Student: The target is RuvA, a DNA replication and repair protein from Pseudomonas, possibly just one domain of it: MNVVSLQPLRDSSQLISVLAGTAAGGFPSPAADYYEPPISLDELLNIRAPHVWIVRVQGESMRDAGIYDGGILIVDRSIAARTGQIVLAYVDNQPLVKRLAKAPDDRWLLESAHPNYKTITPDQYGSIDVFGVVTWDLTKHVC

The starting binder is an antibody Fv: VH: QVQLQESGPGLVKPSETLSLTCTVSGSSLTSNNIHWVRQPPGKGLEGLGVIKGNGSTKYNSALMSRVTISKDNSKSQVSLKMSSLTAADTAVYYCARFKLFTEDHVWGQGTTVTVSS VL: DIQMTQSPSSLSASLGDRVTISCSASQGIFYQLNWYQQKPDGTVKLLIYYALDLASGVPSRFSGSGSGTDYTLTISSLQPEDIATYYCQQSRSSLVTFGGGTKLEIK

Backbone model:
């Protein structure tokens, strides 16, 4: 999955109202206590500058992991990368979003979440360098 | 602790081939991209090329007809060969390992090469 | 090859001045840019990596900024020990290239 844009994410103090009801069957309860205290998106997304980046992606290679074309990802550089995590990694100096795996020889591999995309190995592309771990995926449904 | 050390002749004649070796310790060559960089006296830094962990290479387009970089993973050595030397090739030659988004860059001490009759 | 155009080629400033050095790439390099300081004795030191990140042991008066093709090194208050030649270097391509350098002098 290709990176379209990459930039540091700055802190925000803006609070967002939270609707407290459970929408079983699609409707909130009519109870008087629908609202919880407002929250910061910084708190919800666990954002800490300067190690948090916002990343825009394109392509289909992570579709089966719920990451879609045009998606927005929050990437945290402070998290130690581990097998099974979705990461932003550089392959031959190019940024890609993939799932991290290990080869039997302890080198990193990059796996896709789509049947038409092959695993990326260091033998094909020189080196694989992990930039950071994807913590959130934001999908926009309206323009 | 990754360390890089250049070795080779300090004086070479014009039209001959320069041959330098970079010995890498503290890490495997298969896990590193090793670069050659030079600096002529009183001039700027110039990248010559790179050999990647998988053995693939990329060369400065102005020099690619004269430059070959190779390695021996078992000896942890990277070689630079540059043919058809002229006085303009007089420089300090470095091998280096660069990182994309960390500060863990390593330079060799450099070796001075003089091209003179 | 990605060309790096660095300006100015030399710069004269007074102690305490704010100094800016510019580096422009022939294509977008997505923050894959390093700044180096070379002292008169020839010693090369990493100042800034990945365009924005300050290397360990580098004074906080140094900072990096920019995006796309255009990047800047800033010294907020020039000190005597900052007299050096400064180079930018891109790592967008595995073939690294350097700017032409900026020689910083005292007025």
């Amino acid at each position: 999955m290709n990176v379209v844009s990459l930039q540091p994410l700055r802190d925000s103090s803006q609070l967002i109202s939270v609707l407290a009801g459970t929408a079983a069957g699609g409707f909130p309860s009519p109870a008087a206590d629908y609202y919880e205290p407002p929250i910061s998106l910084d708190e919800l997304l666990n954002i800490r500058a300067p190690h948090v980046w916002i990343v825009r992606v394109q392509g289909e290679s992570m579709r089966d992991a719920g990451i879609y074309d045009g998606g927005i990802l929050i990437v945290d550089r402070s998290i130690a990368a581990r097998t099974g995590q979705i990461v932003l990694a550089y392959v031959d100096n190019q940024p890609l979003v993939k799932r991290l795996a290990k080869a039997p020889d302890d080198r990193w591999l990059l796996e896709s979440a789509h049947p038409n995309y092959k695993t990326i190995t260091p033998d094909q592309y020189g080196s694989i360098d992990v930039f950071g771990v994807v913590t959130w995926d934001l999908t926009k449904h309206v323009c | 602790q990754v360390q890089l050390q250049e070795s080779g002749p300090g004086l070479v004649k014009p039209s001959e081939t320069l041959s330098l070796t970079c010995t890498v310790s503290g890490s495997s060559l298969t896990s590193n991209n090793i670069h050659w960089v030079r600096q002529p006296p009183g001039k700027g830094l110039e990248g010559l090329g790179v050999i990647k962990g998988n053995g693939s290479t990329k060369y400065n387009s102005a020099l690619m007809s004269r430059v070959t970089i190779s390695k021996d993973n078992s000896k942890s050595q990277v070689s630079l060969k540059m043919s058809s030397l002229t006085a303009a090739d007089t420089a300090v030659y470095y091998c280096a390992r660069f990182k994309l988004f960390t500060e863990d860059h390593v330079w060799g001490q450099g070796t001075t090469v003089t091209v003179s009759s | 090859d990605i060309q790096m155009t660095q300006s100015p080629s030399s710069l004269s400033a007074s102690l305490g001045d704010r100094v800016t050095i510019s580096c422009s790439a022939s294509q977008g390099i997505f923050y894959q840019l390093n700044w180096y300081q070379q002292k008169p004795d020839g010693t090369v030191k990493l100042l800034i990596y990945y365009a924005l990140d300050l290397a360990s042991g580098v004074p906080s008066r140094f900072s990096g900024s920019g995006s796309g093709t255009d990047y800047t090194l800033t010294i907020s208050s020039l000190q005597p020990e900052d007299i050096a030649t400064y180079y930018c270097q891109q790592s967008r391509s595995s073939l690294v290239t350097f700017g032409g350098g900026t020689k910083l002098e005292i007025k």

Where do they meet?

Tutor: At target strands carrying Trp53, Tyr90, Asp129 and Phe131, and loops carrying Arg77, Asp92, Asn93 and Gly126. H: and L: mark the binder's heavy and light chains, each numbered sequentially; unprefixed residues are the target's. All structures and outcomes here come from computation, not experiment.

Student: After the replacement H:Lys52Gln, does binding go down?

Tutor: Yes, predicted binding falls sharply. In CDR-H2, H:Lys52 forms a salt bridge with Asp92, and with neutral glutamine no reliable pose emerges. The starting design may depend on that charge pair.

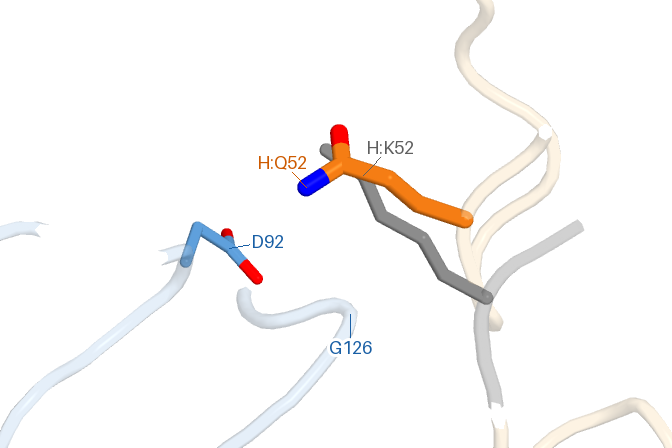
H:Lys52Gln near Asp92 and Gly126, with the old side chain gray, the new one orange and target residues blue. Each close-up shows one of several predicted models, with close polar atoms joined by dashes; some don't hold up in repeat predictions, and the text doesn't count them.

Student: Is binding impaired by H:Leu100Lys?

Tutor: No, it's predicted to improve, making this the running best. In CDR-H3, leucine rests against Tyr90 and Asn93; lysine hydrogen-bonds to Asn93 and lies against Asp129. A long, positive side chain plausibly suits these polar neighbours. Meanwhile, L:Tyr50 loses its hydrogen bond to Tyr90.

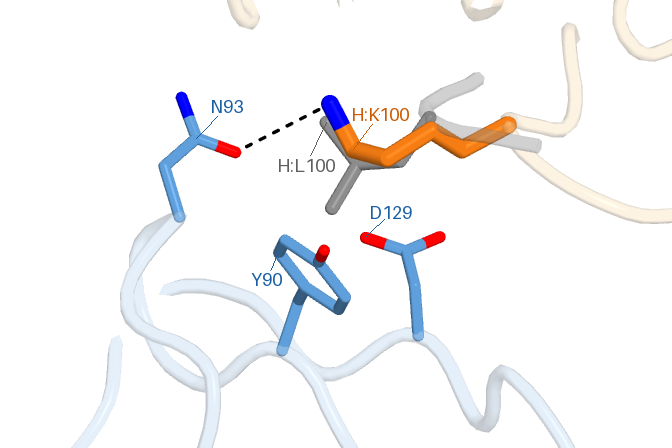
H:Leu100Lys with Tyr90, Asn93 and Asp129.

Student: Can you tell me whether L:Tyr50Phe damages the interface?

Tutor: No, it likely benefits binding, and we keep it. Either ring at this CDR-L2 position touches Trp53, Arg77 and Phe131, and L:Phe30 now reaches Leu6. Having lost its partner, the hydroxyl may have been costly to bury.

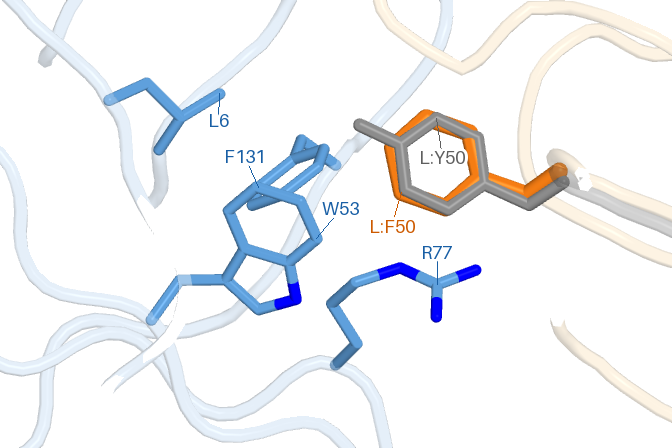
L:Tyr50Phe with Trp53, Arg77 and Phe131.

Student: Does binding drop after H:Lys52Glu?

Tutor: No, it stays about level in the prediction, so the running best stands. By now the lysine only leans on Gly126, as does glutamate. A new backbone hydrogen bond between H:Gly53 and Gly126 may offset the negative charge placed near Asp92.

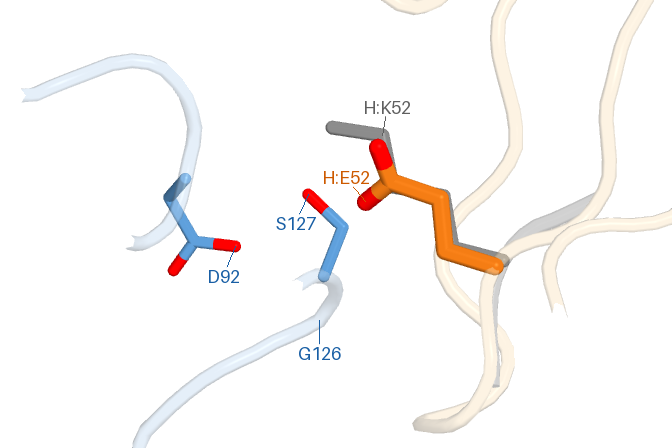
H:Lys52Glu with Asp92, Gly126 and Ser127.

Student: Is binding impaired by H:Thr30Pro with L:Tyr31Arg?

Tutor: Not at all; predicted binding is enhanced, and both carry forward. In CDR-H1, proline settles against Arg107, which threonine only grazes. In CDR-L1, arginine keeps tyrosine's contact with Trp53, though it brings positive charge near Arg77. The H:Gly53 backbone bond to Gly126 also appears. Neither replacement can take the credit alone.

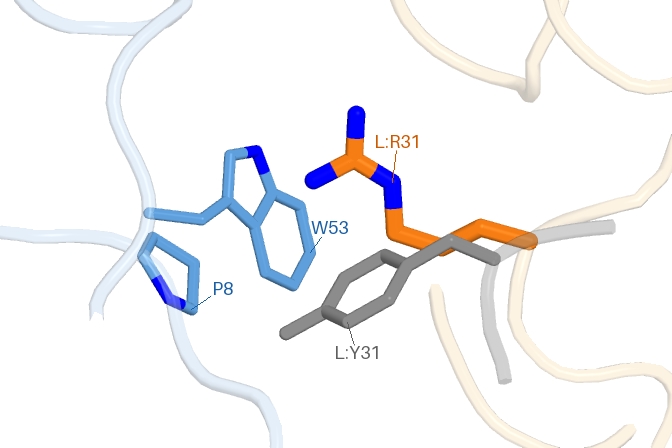
L:Tyr31Arg with Pro8 and Trp53.

Student: Do L:Tyr49Phe and L:Phe50Ser damage the interface?

Tutor: Yes, binding likely suffers badly. Framework residue L:49 skims Arg77 either way. Serine at L:50 hydrogen-bonds to Arg77 but gives up the ring's packing, and L:Arg31 leaves Trp53. The missing ring is the likelier cause, though it isn't isolated here.

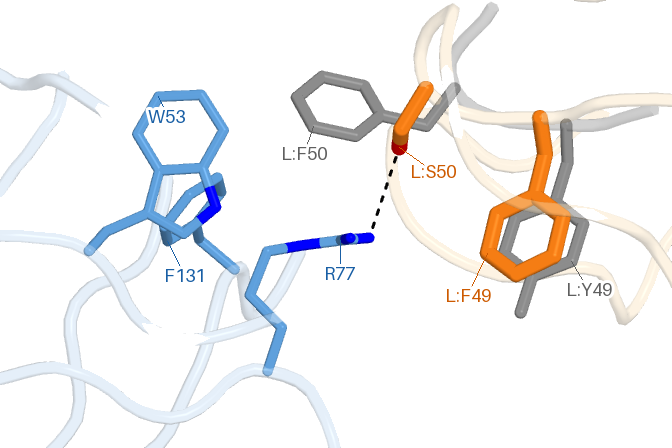
L:Phe50Ser and L:Tyr49Phe with Trp53, Arg77 and Phe131.

Student: After H:Asn33Leu and H:Lys52Gln, does binding go down?

Tutor: No, the prediction is roughly level, and neither is kept. Leucine in CDR-H1 meets Ser127 more fully than asparagine, glutamine retains the Gly126 contact, and the H:Gly53 backbone bonds to Arg107. Extra contacts need not bring a net gain.

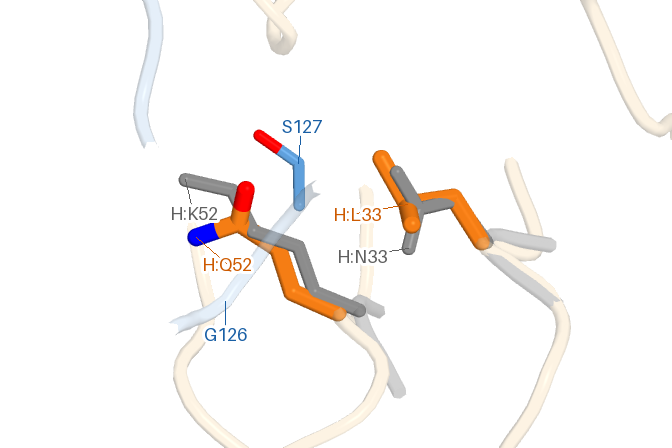
H:Lys52Gln and H:Asn33Leu with Gly126 and Ser127.

Student: Is binding impaired by combining H:Pro30Ser, H:Lys100Leu, H:His105Phe and L:Phe50Tyr?

Tutor: Yes, severely, according to the prediction. Serine still touches Arg107, H:105 has no lasting target contact either way, and tyrosine keeps the ring's partners. Leucine gains a backbone bond to Asp129 but loses the hydrogen bond to Asn93. Undoing the earlier gains at H:100 and L:50 probably contributes.

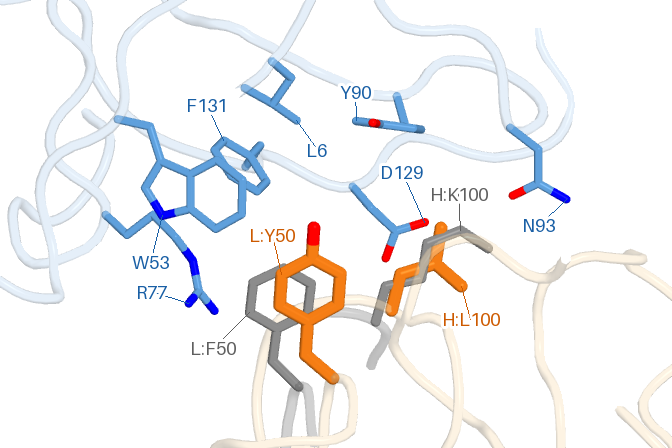
L:Phe50Tyr and H:Lys100Leu with Trp53, Arg77, Asn93, Asp129 and Phe131.

Student: Does H:Lys52Gln alone damage the current interface?

Tutor: No, binding likely holds, and the running best is unchanged. Both side chains sit against Gly126, while L:Arg92 swaps one hydrogen bond with Asn93 for another. Unlike in the starting design, there is no salt bridge here to lose.

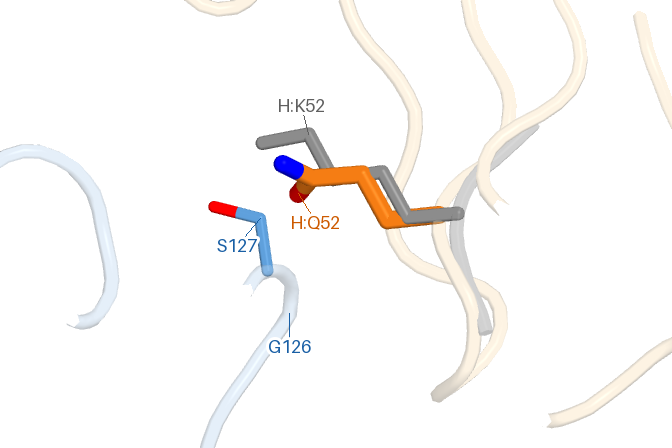
H:Lys52Gln with Gly126 and Ser127.

Student: Does binding fall after H:Ser31Glu, H:Lys52Gln, L:Ser93Ala and L:Ser94Thr together?

Tutor: No, it's predicted to rise, giving a new running best. In CDR-L3, L:Thr94 hydrogen-bonds to Asn93, where serine has no stable contact. H:Glu31 and L:Ala93, like the serines they replace, only brush the target, and H:Gln52 stays on Gly126. H:Lys100 adds packing against Tyr90 and Asn93, and H:Asn54 shifts from Gly126 to Asp123. Firmer contact around Asn93 may explain the group's gain.

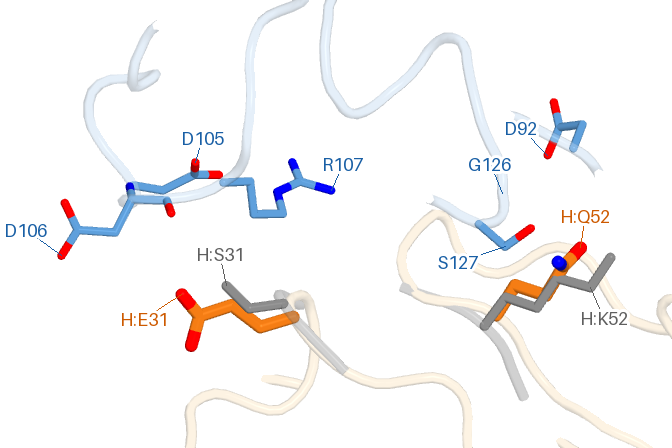
H:Lys52Gln and H:Ser31Glu with Asp92, Asp106, Arg107 and Gly126.

Student: Is binding impaired by the reversal H:Gln52Lys?

Tutor: Yes, predicted binding weakens. Lysine keeps the Gly126 contact and restores the Asp92 salt bridge, but H:Lys100 loses its packing against Tyr90 and Asn93, and H:Asn54 leaves Asp123. In this setting, the bridge seems to cost contacts elsewhere, so glutamine stays.

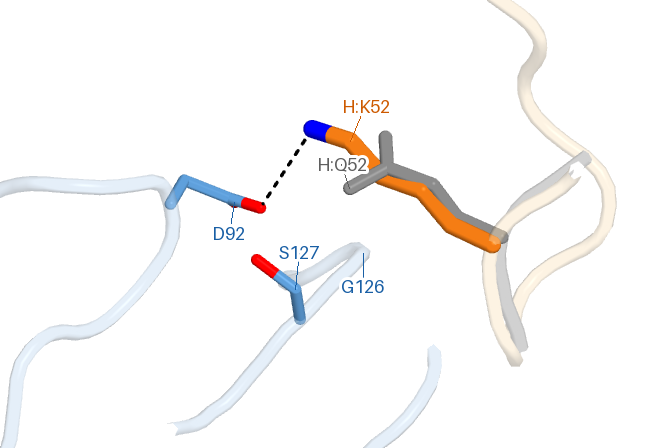
H:Gln52Lys with Asp92, Gly126 and Ser127.

Student: Can you tell me whether L:Phe50Ile damages the interface?

Tutor: Yes, binding likely suffers. Isoleucine loses Trp53 and Phe131 and hardly reaches Arg77, while L:Arg31 also slips off Trp53. Hydrophobicity alone seems insufficient; this patch appears to need a broad, flat ring.

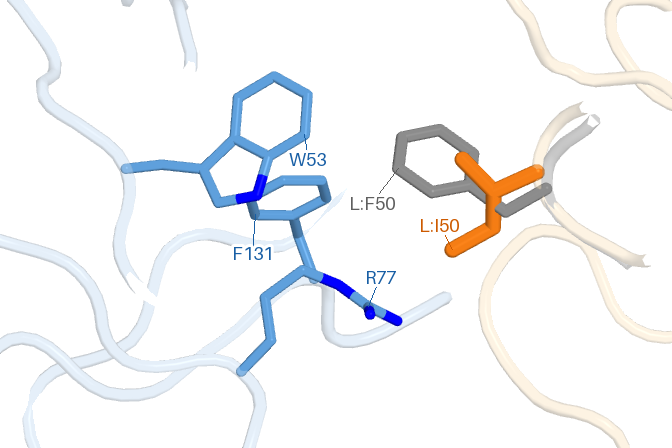
L:Phe50Ile with Trp53, Arg77 and Phe131.

Student: After H:Phe101Val and L:Phe50Tyr, does binding go down?

Tutor: Yes, steeply in the prediction. In CDR-H3, valine keeps phenylalanine's backbone bond to Arg77 and its contacts with Tyr90, Asp129 and Phe131, but presumably fills less space. Tyrosine loses Arg77, and CDR-H2 loses contacts with Asp123, Tyr125 and Gly126. Gains such as a salt bridge from H:Glu31 to Lys102 apparently can't compensate.

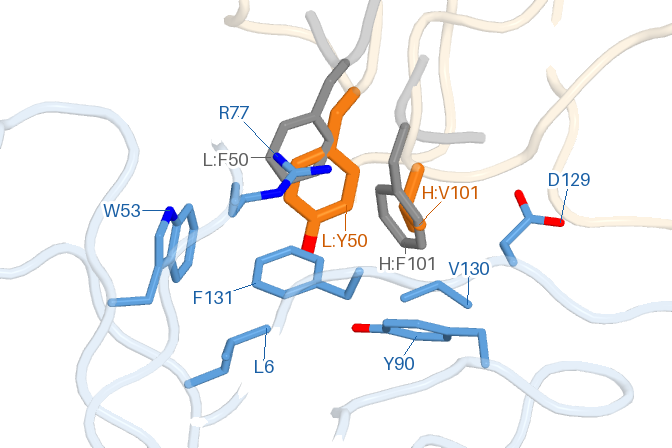
H:Phe101Val and L:Phe50Tyr with Trp53, Arg77, Tyr90 and Phe131.

Student: Is binding impaired by H:Lys100Arg?

Tutor: Yes, it's predicted to be weaker. Arginine still hydrogen-bonds to Asn93 and forms a salt bridge with Asp129, but loses lysine's Tyr90 contact and backbone bond to Asp129. Its bulkier tip may fit less well despite the same charge.

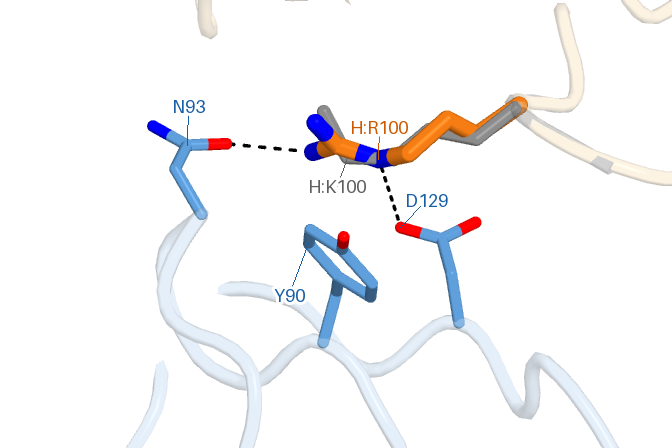
H:Lys100Arg with Tyr90, Asn93 and Asp129.

Student: Do H:Gly53Glu and H:Phe101Leu damage the interface?

Tutor: Yes, binding likely suffers greatly. Glutamate keeps the backbone bond to Gly126 and adds a salt bridge with Arg107, while leucine retains phenylalanine's partners. Those contacts don't explain the drop. Losing the ring or glycine's flexibility could, but the effects can't be separated.

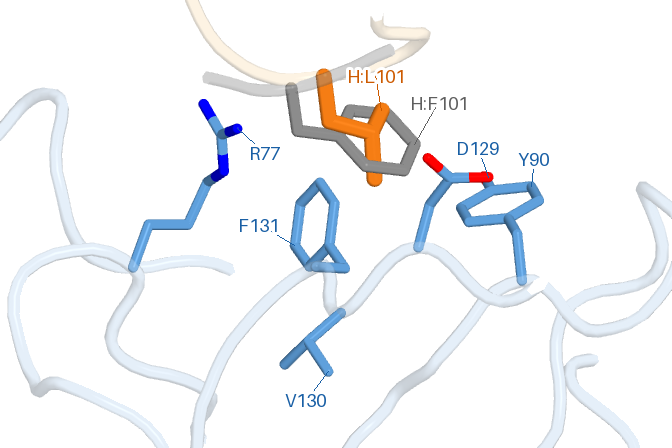
H:Phe101Leu with Arg77, Tyr90, Asp129 and Phe131.

Student: Which design is best overall?

Tutor: The variant carrying H:Thr30Pro, H:Ser31Glu, H:Lys52Gln, H:Leu100Lys, L:Tyr31Arg, L:Tyr50Phe, L:Ser93Ala and L:Ser94Thr. It is predicted to bind far better than the starting design, with a confidently modelled interface.

Its sequence is: VH: QVQLQESGPGLVKPSETLSLTCTVSGSSLPENNIHWVRQPPGKGLEGLGVIQGNGSTKYNSALMSRVTISKDNSKSQVSLKMSSLTAADTAVYYCARFKKFTEDHVWGQGTTVTVSS VL: DIQMTQSPSSLSASLGDRVTISCSASQGIFRQLNWYQQKPDGTVKLLIYFALDLASGVPSRFSGSGSGTDYTLTISSLQPEDIATYYCQQSRATLVTFGGGTKLEIK

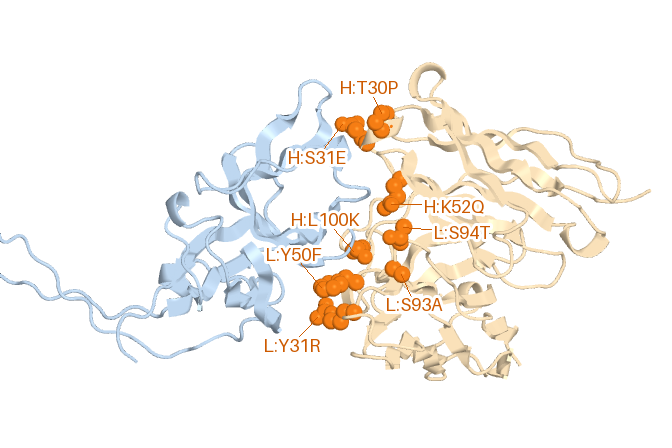
The whole final complex, with the target pale blue, the binder pale orange and side chains that differ from the start as orange spheres.

Student: So what does this target want from a binder?

Tutor: The predictions favor phenylalanine at L:50 against Trp53, Arg77 and Phe131, and lysine at H:100 among Tyr90, Asn93 and Asp129. They also favor keeping H:Phe101 against Tyr90 and Phe131, though it is only ever replaced alongside another residue.

Around that core, the best design has L:Asp53 pairing with Arg77, L:Arg92 and L:Thr94 hydrogen-bonding to Asn93, H:Pro30 on Arg107, L:Arg31 on Trp53, and the H:Gly53 backbone bonded to Gly126. The preference at H:52 depends on context: lysine at the start, glutamine in the best design.

The predictions argue against shrinking either ring, tyrosine at L:50, leucine or arginine at H:100, and adding salt bridges at the expense of packing.